# Exploring a nanobody interface, one trial at a time

The target is a MoaD family protein from Thermoprotei.

Target sequence: MKIIIRLYGQLQIDYNTREIVVEVNENNLTVKKLLDIINEKHLPGILEKIFGRNTRATHVLLHNGTAVKDLEEKISDEDVIAILPPAVGGRCE

Starting nanobody, numbered sequentially along the chain: EVQLQASGGGLVQPGGSLRLSCAASGITDDNTIMSWYRQAPGKQREVVATIADDGYTFYQDSVEGRFTISRDMAKNTVYLQMNSLKPEDTAVYFCNAEILRRRALDYWGQGTQVTVSS

A model of the two together, with the target as the first chain:
Amino acid sequence: MKIIIRLYGQLQIDYNTREIVVEVNENNLTVKKLLDIINEKHLPGILEKIFGRNTRATHVLLHNGTAVKDLEEKISDEDVIAILPPAVGGRCE
Amino acid sequence: EVQLQASGGGLVQPGGSLRLSCAASGITDDNTIMSWYRQAPGKQREVVATIADDGYTFYQDSVEGRFTISRDMAKNTVYLQMNSLKPEDTAVYFCNAEILRRRALDYWGQGTQVTVSS
Repeated sequence: MKIIIRLYGQLQIDYNTREIVVEVNENNLTVKKLLDIINEKHLPGILEKIFGRNTRATHVLLHNGTAVKDLEEKISDEDVIAILPPAVGGRCE
Repeated sequence: EVQLQASGGGLVQPGGSLRLSCAASGITDDNTIMSWYRQAPGKQREVVATIADDGYTFYQDSVEGRFTISRDMAKNTVYLQMNSLKPEDTAVYFCNAEILRRRALDYWGQGTQVTVSS
């Protein structure tokens, strides 16, 4: 199956790309397993950026535009996973 | 059919201001991310600013504090207010819309030239 990863904010700059296409041959792919695959093979260090100790606010993961509530959420062919950094200056700052 | 119309570019002196507009039509999804990108001669296209439906905004370091992205939801239009312009801001500016659903839909407007020269 083919999964589309979209990077926003500083992530897009840090990895010098806005999009990664991940091809996997998995029957029961979850968001958690996908994040492990991209950390290992495509975006070194991404798990530390999303879940690392120095993060003051939580990155947002969207699965086809909907916030991921459970990392065991199943992924299907051509799904989109968006990774957004915390919205630090976006409202009234 | 999604269409993006970018406008507002021009020639301006350093320290001047311009306001870019991107009118979007045909977008019916709620989870849309709008961005401005720019491409200077001989350089790669780079993100300038991003705004999402939920109020998320991002600015690259070189424009933060000088540029402001905003959205008029009623007109389905995104703006980039560019203040304190510098020669290094000279580029073709593109608006982009992303619809975050299965199969990822991605749309680009035609570019508008911004030239900052004394």

All structures and binding changes here are computed predictions, and none has been checked by measurement.

## Trial 1: Y56V and E98Y

Would Y56V with E98Y hurt the binder's grip on the target? Yes, binding is predicted to weaken greatly.

In the parent, the best design so far, Y56 of CDR2 lies against the target's L84–A87 loop. The binder's E98, in CDR3, forms salt bridges with target R6 and R18 and a hydrogen bond with Y8. The variant has no reliable pose. Losing a broad ring and a negative charge could each matter, but we cannot divide the blame.

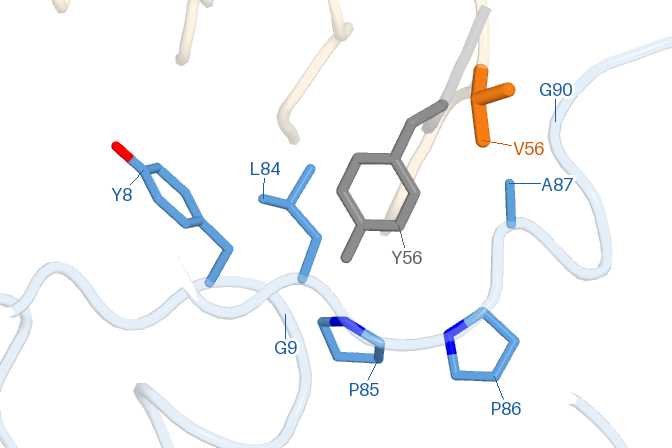
Y56V laid onto the parent's pose near target L84–A87, with the old side chain gray, the new one orange and target residues blue. Each close-up shows one of several predicted models, with close polar atoms joined by dashes; a bond that most other predictions lack is treated as absent in the text.

## Trial 2: T57L

Does the T57L variant hold the target more tightly? Seemingly not; its predicted grip stays similar.

The binder's T57, in CDR2, only grazes target G89 and G90, and leucine only grazes A87 and G90. A larger hydrophobic side chain apparently finds little to bury here. The starting design remains the parent.

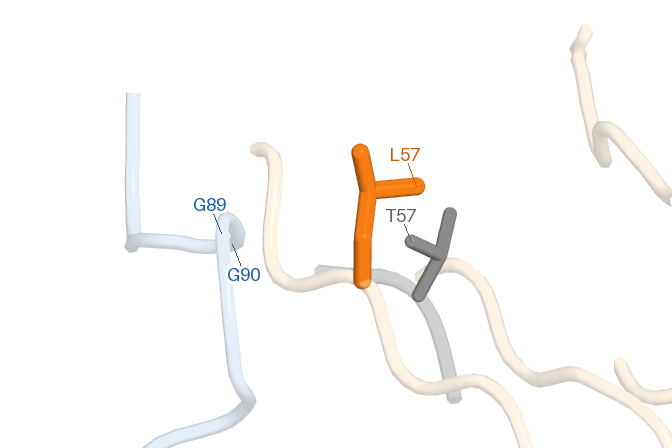
T57L with target G89 and G90.

## Trial 3: F58V

For binding, is F58V an upgrade or a downgrade? A predicted upgrade.

In CDR2, F58 rests on the target's G9 and helix residues Q10 and I13. Valine instead meets target Y8, L84 and P85. The binder's V47 now reaches target G9, its T50 reaches Y8, and its D61 backbone hydrogen-bonds to Q10, although its N31 and Y56 each give up some contact. The smaller side chain plausibly lets its neighbours settle closer. F58V joins the parent.

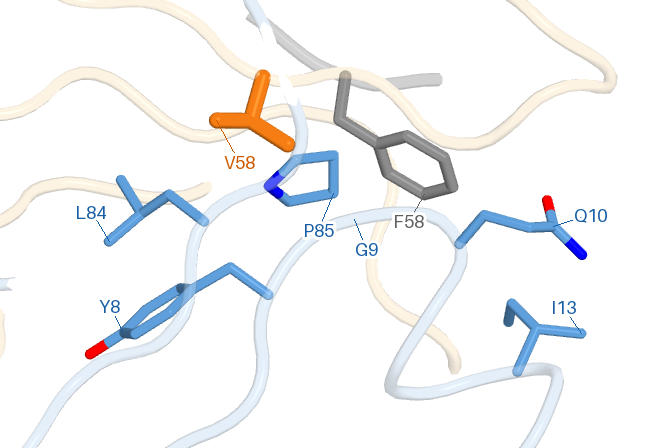
F58V with target Y8, G9, Q10, I13, L84 and P85.

## Trial 4: T50Y and E98Y

True or false: with T50Y and E98Y, the binder no longer binds as well as the parent. True, and the predicted loss is large.

The parent's T50, in CDR2, and E98 both touch target Y8. With tyrosine at both positions, no dependable pose emerges. The rings may crowd Y8, and tyrosine cannot supply the glutamate's charge. E98Y is shared with trial 1, which makes it a suspect without isolating it.

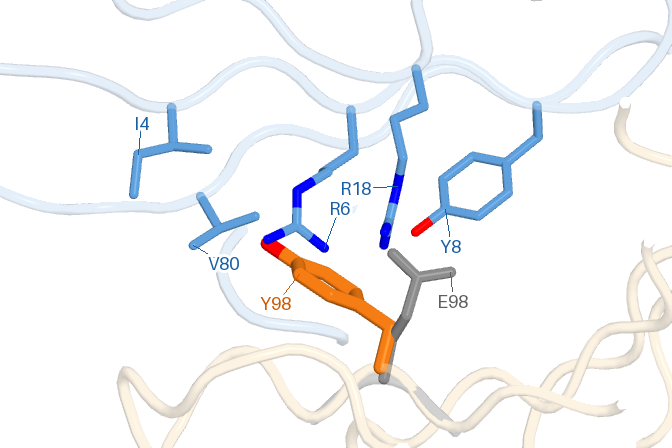
E98Y laid onto the parent's pose near target R6, Y8 and R18.

## Trial 5: T57A and E98D

Is T57A with E98D an improvement over the parent? Yes, binding is predicted to improve.

The binder's T57 only brushes target A87, and alanine makes no lasting contact. Aspartate at 98 keeps the salt bridge to target R6 and the hydrogen bond to Y8, while letting go of R18 and no longer packing against Y8.

Further along CDR3, R103 gains a salt bridge to target D79, a hydrogen bond to E78's backbone and contact with V80, while binder L100 and R102 lose hydrogen bonds. A shorter acid may let the loop reseat, though neither replacement is tested alone. Both carry forward.

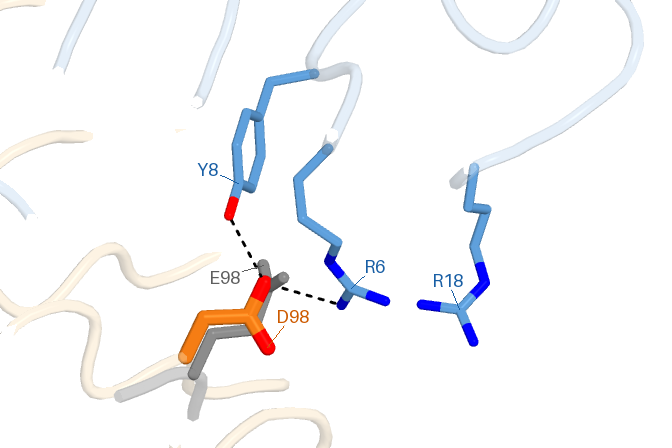
E98D with target R6, Y8 and R18.

## Trial 6: Y56T and R103N

Would Y56T with R103N hurt the binder's grip? Yes, the prediction is for much weaker binding.

The parent's Y56 covers target L84 and hydrogen-bonds to the backbone of P85 and A87; threonine merely skims H59 and L84. Asparagine at 103 just reaches target E78 and loses arginine's salt bridge to D79. The binder's D106 also parts from target R6. Both new side chains are probably too short, and asparagine lacks the charge that suits an acidic loop.

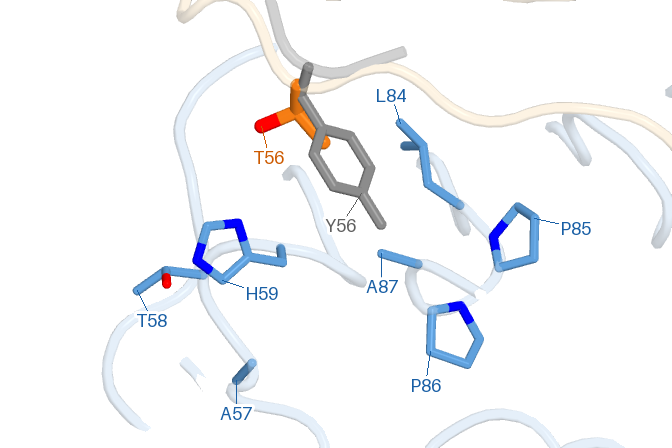
Y56T with target H59 and L84–A87.

## Trial 7: S35I and Y56E

Does the variant with S35I and Y56E hold on more tightly? Seemingly not; its predicted grip loosens sharply.

The binder's S35, in CDR1, sits at the edge of target Y8, where isoleucine adds bulk. Glutamate at 56 puts a charge where the ring lay against the target's largely nonpolar L84–A87 loop. Either could be costly, but without a reliable pose the new contacts are unknown.

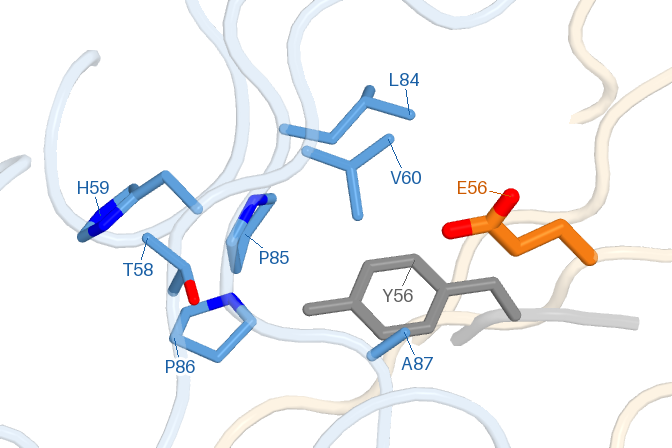
Y56E with target H59 and L84–A87.

## Trial 8: L100T

Is L100T an upgrade or a downgrade for binding? The prediction is a downgrade.

The parent's L100, in CDR3, nestles against target L62 and G65. Threonine loses that packing, though its backbone hydrogen-bonds to G65. The binder's D98 regains target R18, but its R103 loses its hydrogen bond to E78, its salt bridge to D79 and its contact with V80. Leucine's nonpolar reach may help position the whole loop.

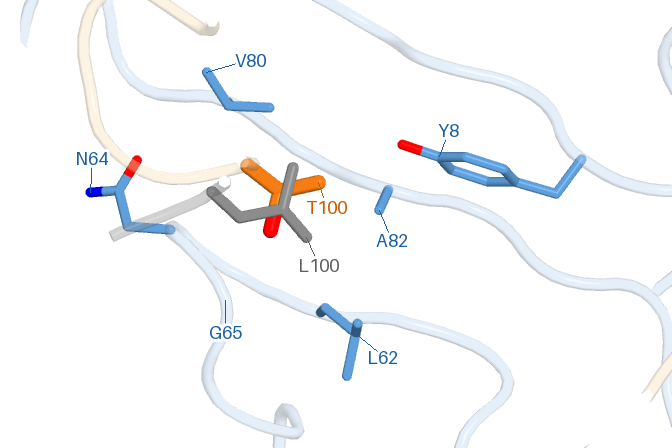
L100T with target L62, N64 and G65.

## Trial 9: T50V and L100G

True or false: with T50V and L100G, the binder falls behind the parent. True, its predicted binding is far poorer.

Valine resembles T50 in shape but lacks its hydroxyl, next to target Y8. Glycine removes the side chain that met target L62 and G65 and makes CDR3 more flexible. No trustworthy pose results. Trial 8 gives reason to suspect the missing leucine, but T50V may contribute.

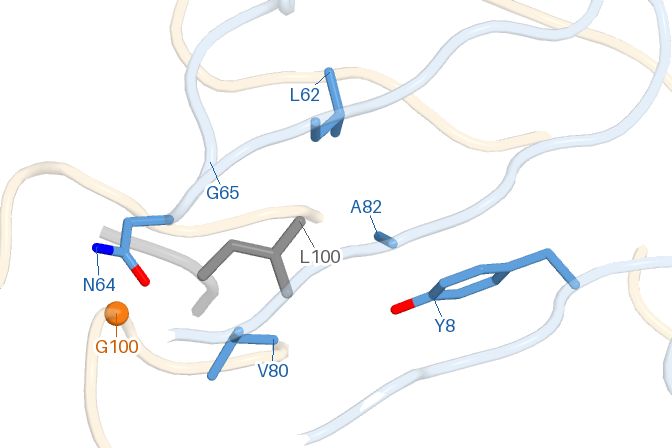
L100G with target L62, G65 and V80.

## Trial 10: D54Y and L100I

Is D54Y with L100I an improvement over the parent? No, it is a large predicted step backward.

The binder's D54, in CDR2, hydrogen-bonds to target H59, whereas tyrosine finds no steady partner. Isoleucine at 100 touches target N64 and G65 but misses L62. The pose shifts, separating binder T50 from target Y8 and binder R103 from D79. Being nonpolar may not be enough at 100, although D54Y clouds that inference.

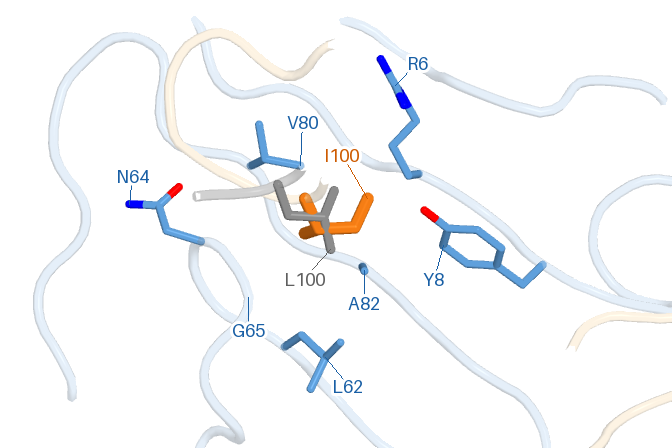
L100I with target L62, N64 and G65.

## Trial 11: T50I and L105T

Would T50I with L105T hurt the binder's grip? Yes, modelled binding weakens greatly.

Isoleucine at 50 keeps target Y8 and adds L84, while threonine at 105, in CDR3, loses leucine's contact with target R6. The binder shifts, and its framework residue Y37 comes away from target Q12. Extra contact at one position can evidently accompany a poorer overall fit.

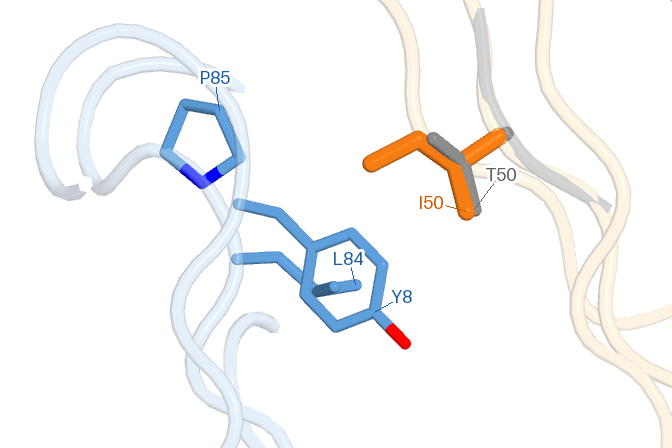
T50I with target Y8, L84 and P85, the old binder laid onto the new pose.

## Trial 12: S35F and D106Y

Does the variant with S35F and D106Y hold on more tightly? Seemingly not; its computed grip loosens.

Phenylalanine at 35 presses on target Y8 and L84, where serine hardly reached Y8. In CDR3, D106 forms salt bridges with target R6 and R18; tyrosine trades these for packing against Y8 and R18. The pose moves, and binder I33 loses target Y8 while binder Y37 loses its hydrogen bond to Q12. The new aromatic contacts apparently do not repay those losses.

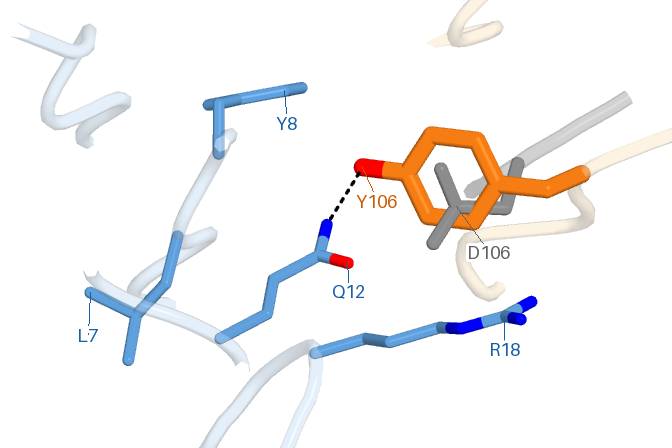
D106Y with target Y8, Q12 and R18, the old binder laid onto the new pose.

## Trial 13: L105W

For binding, is L105W an upgrade or a downgrade? Neither; it is a predicted sideways move.

The parent's L105 leans on target R6, and tryptophan spreads across the strand residues I4, R6 and V80. Meanwhile, binder L100 takes over contact with target V80 from binder R103. There seems to be room for a large ring but no clear reward, so the parent keeps leucine.

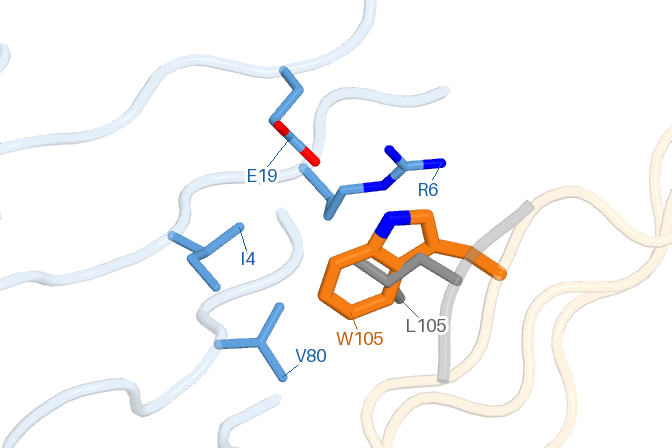
L105W with target I4, R6, E19 and V80.

## Trial 14: R101Y

True or false: with R101Y, the binder no longer binds as well as the parent. True, it is expected to bind less well.

The binder's R101, in CDR3, scarcely touches target N64, and tyrosine makes no stable contact, so direct contacts explain little. However, binder R103 again loses D79 and V80 on the target. The replacement may act through the loop's shape.

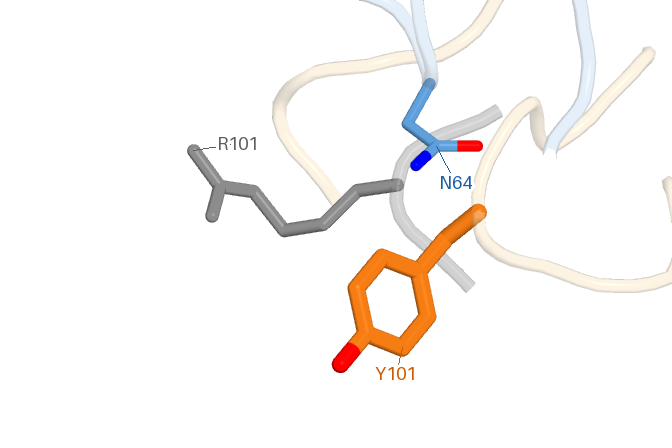
R101Y with target N64.

## Trial 15: D106G

Is D106G an improvement over the parent? No, the prediction is a step backward.

Glycine gives up D106's salt bridges to target R6 and R18. The binder's D98 picks up R18, and its L100 and R102 recover hydrogen bonds, but its R103 slips from target D79. This lone replacement suggests that the acid at 106 both complements the arginines and steadies CDR3.

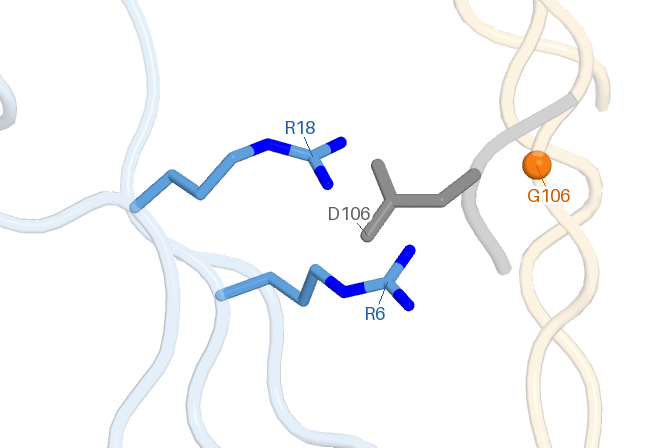
D106G with target R6 and R18.

## Trial 16: R101V and R103T

Would R101V with R103T hurt the binder's grip? Yes, predicted binding falls steeply.

Valine at 101 exchanges a faint touch on target N64 for one on V80. Threonine at 103 keeps none of arginine's contacts with target E78, D79 and V80, and binder L105 leaves target R6. Removing positive charge beside an acidic loop is a plausible cause, though trial 14 warns that position 101 can matter too.

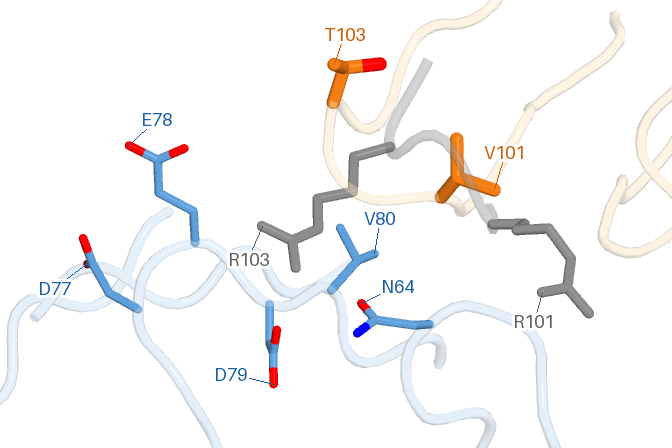
R103T and R101V with target N64 and D77–V80.

## Trial 17: D106L

Does the D106L variant hold on more tightly? Seemingly not; its modelled grip is far looser.

Leucine still touches target R6 and R18 but cannot form aspartate's salt bridges. The binder's R103 also loses target D79, and its L105 loses R6. Tyrosine, glycine and leucine differ widely in size yet all lack negative charge, which points to charge as the need here.

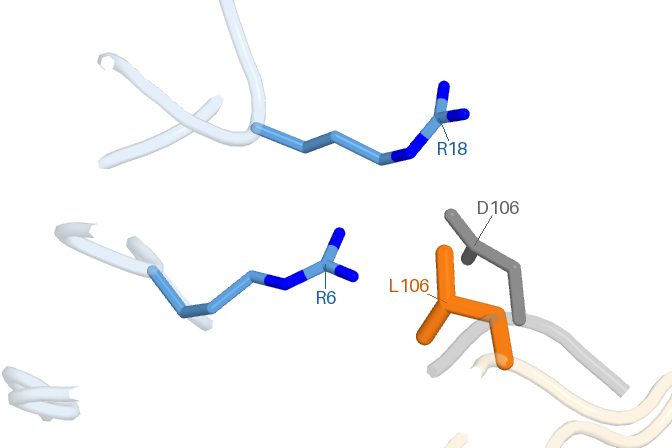
D106L with target R6 and R18.

## Trial 18: A52T and R102K

Is A52T with R102K an upgrade or a downgrade for binding? A predicted upgrade.

In CDR2, A52 has no steady contact, and threonine just brushes target L84. Neither arginine nor lysine at 102, in CDR3, holds on to the target. Elsewhere, binder Y37 gains a hydrogen bond to target R18, while binder R103 loses its bond to E78's backbone. These small changes do not clearly explain the gain or single out either replacement. Both are kept.

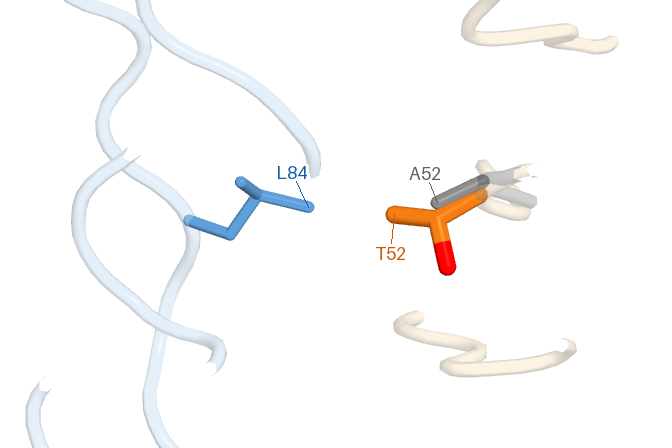
A52T with target L84.

## What the target wants from a binder

The best design is the trial 18 variant, carrying A52T, T57A, F58V, E98D and R102K. It has a confidently modelled interface and is predicted to bind far better than the start.

Its sequence: EVQLQASGGGLVQPGGSLRLSCAASGITDDNTIMSWYRQAPGKQREVVATITDDGYAVYQDSVEGRFTISRDMAKNTVYLQMNSLKPEDTAVYFCNADILRKRALDYWGQGTQVTVSS

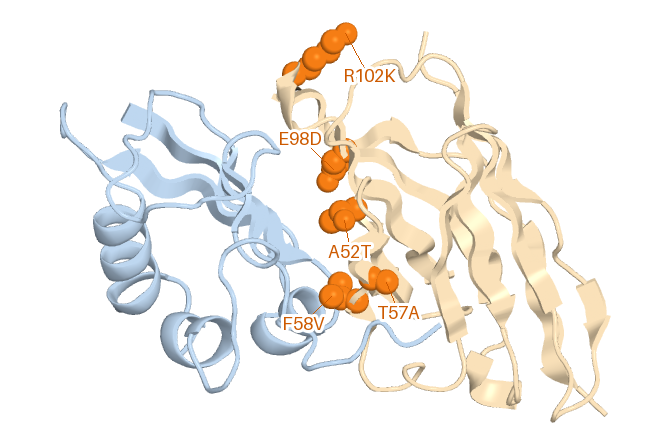
The whole final complex, with the target pale blue, the binder pale orange and side chains that differ from the start as orange spheres.

The predictions favor matched charges in CDR3: aspartate at binder 106 for target R6 and R18, an acid at 98 for R6 and Y8, and arginine at 103 for the E78–V80 stretch. They also favor leucine at 100, beside target G65, and keeping R101. Position 105 accepts leucine or tryptophan against target R6.

In CDR2, they favor valine over phenylalanine at 58, near target P85. They also support tyrosine at 56 along the target's L84–A87 loop and threonine at 50 against Y8, though those positions were only changed in pairs. The binder's Y37, V47, Q60 and D61 complete the interface around the target's Q10–I13 helix, while its N31 and I33 meet target G65 and Y8.

The predictions argue against removing the charge at 98, 103 or 106, shrinking 56 or 100, and adding bulk at 35 or 50. Of these warnings, those for 100 and 106 are the firmest, because they rest on single replacements.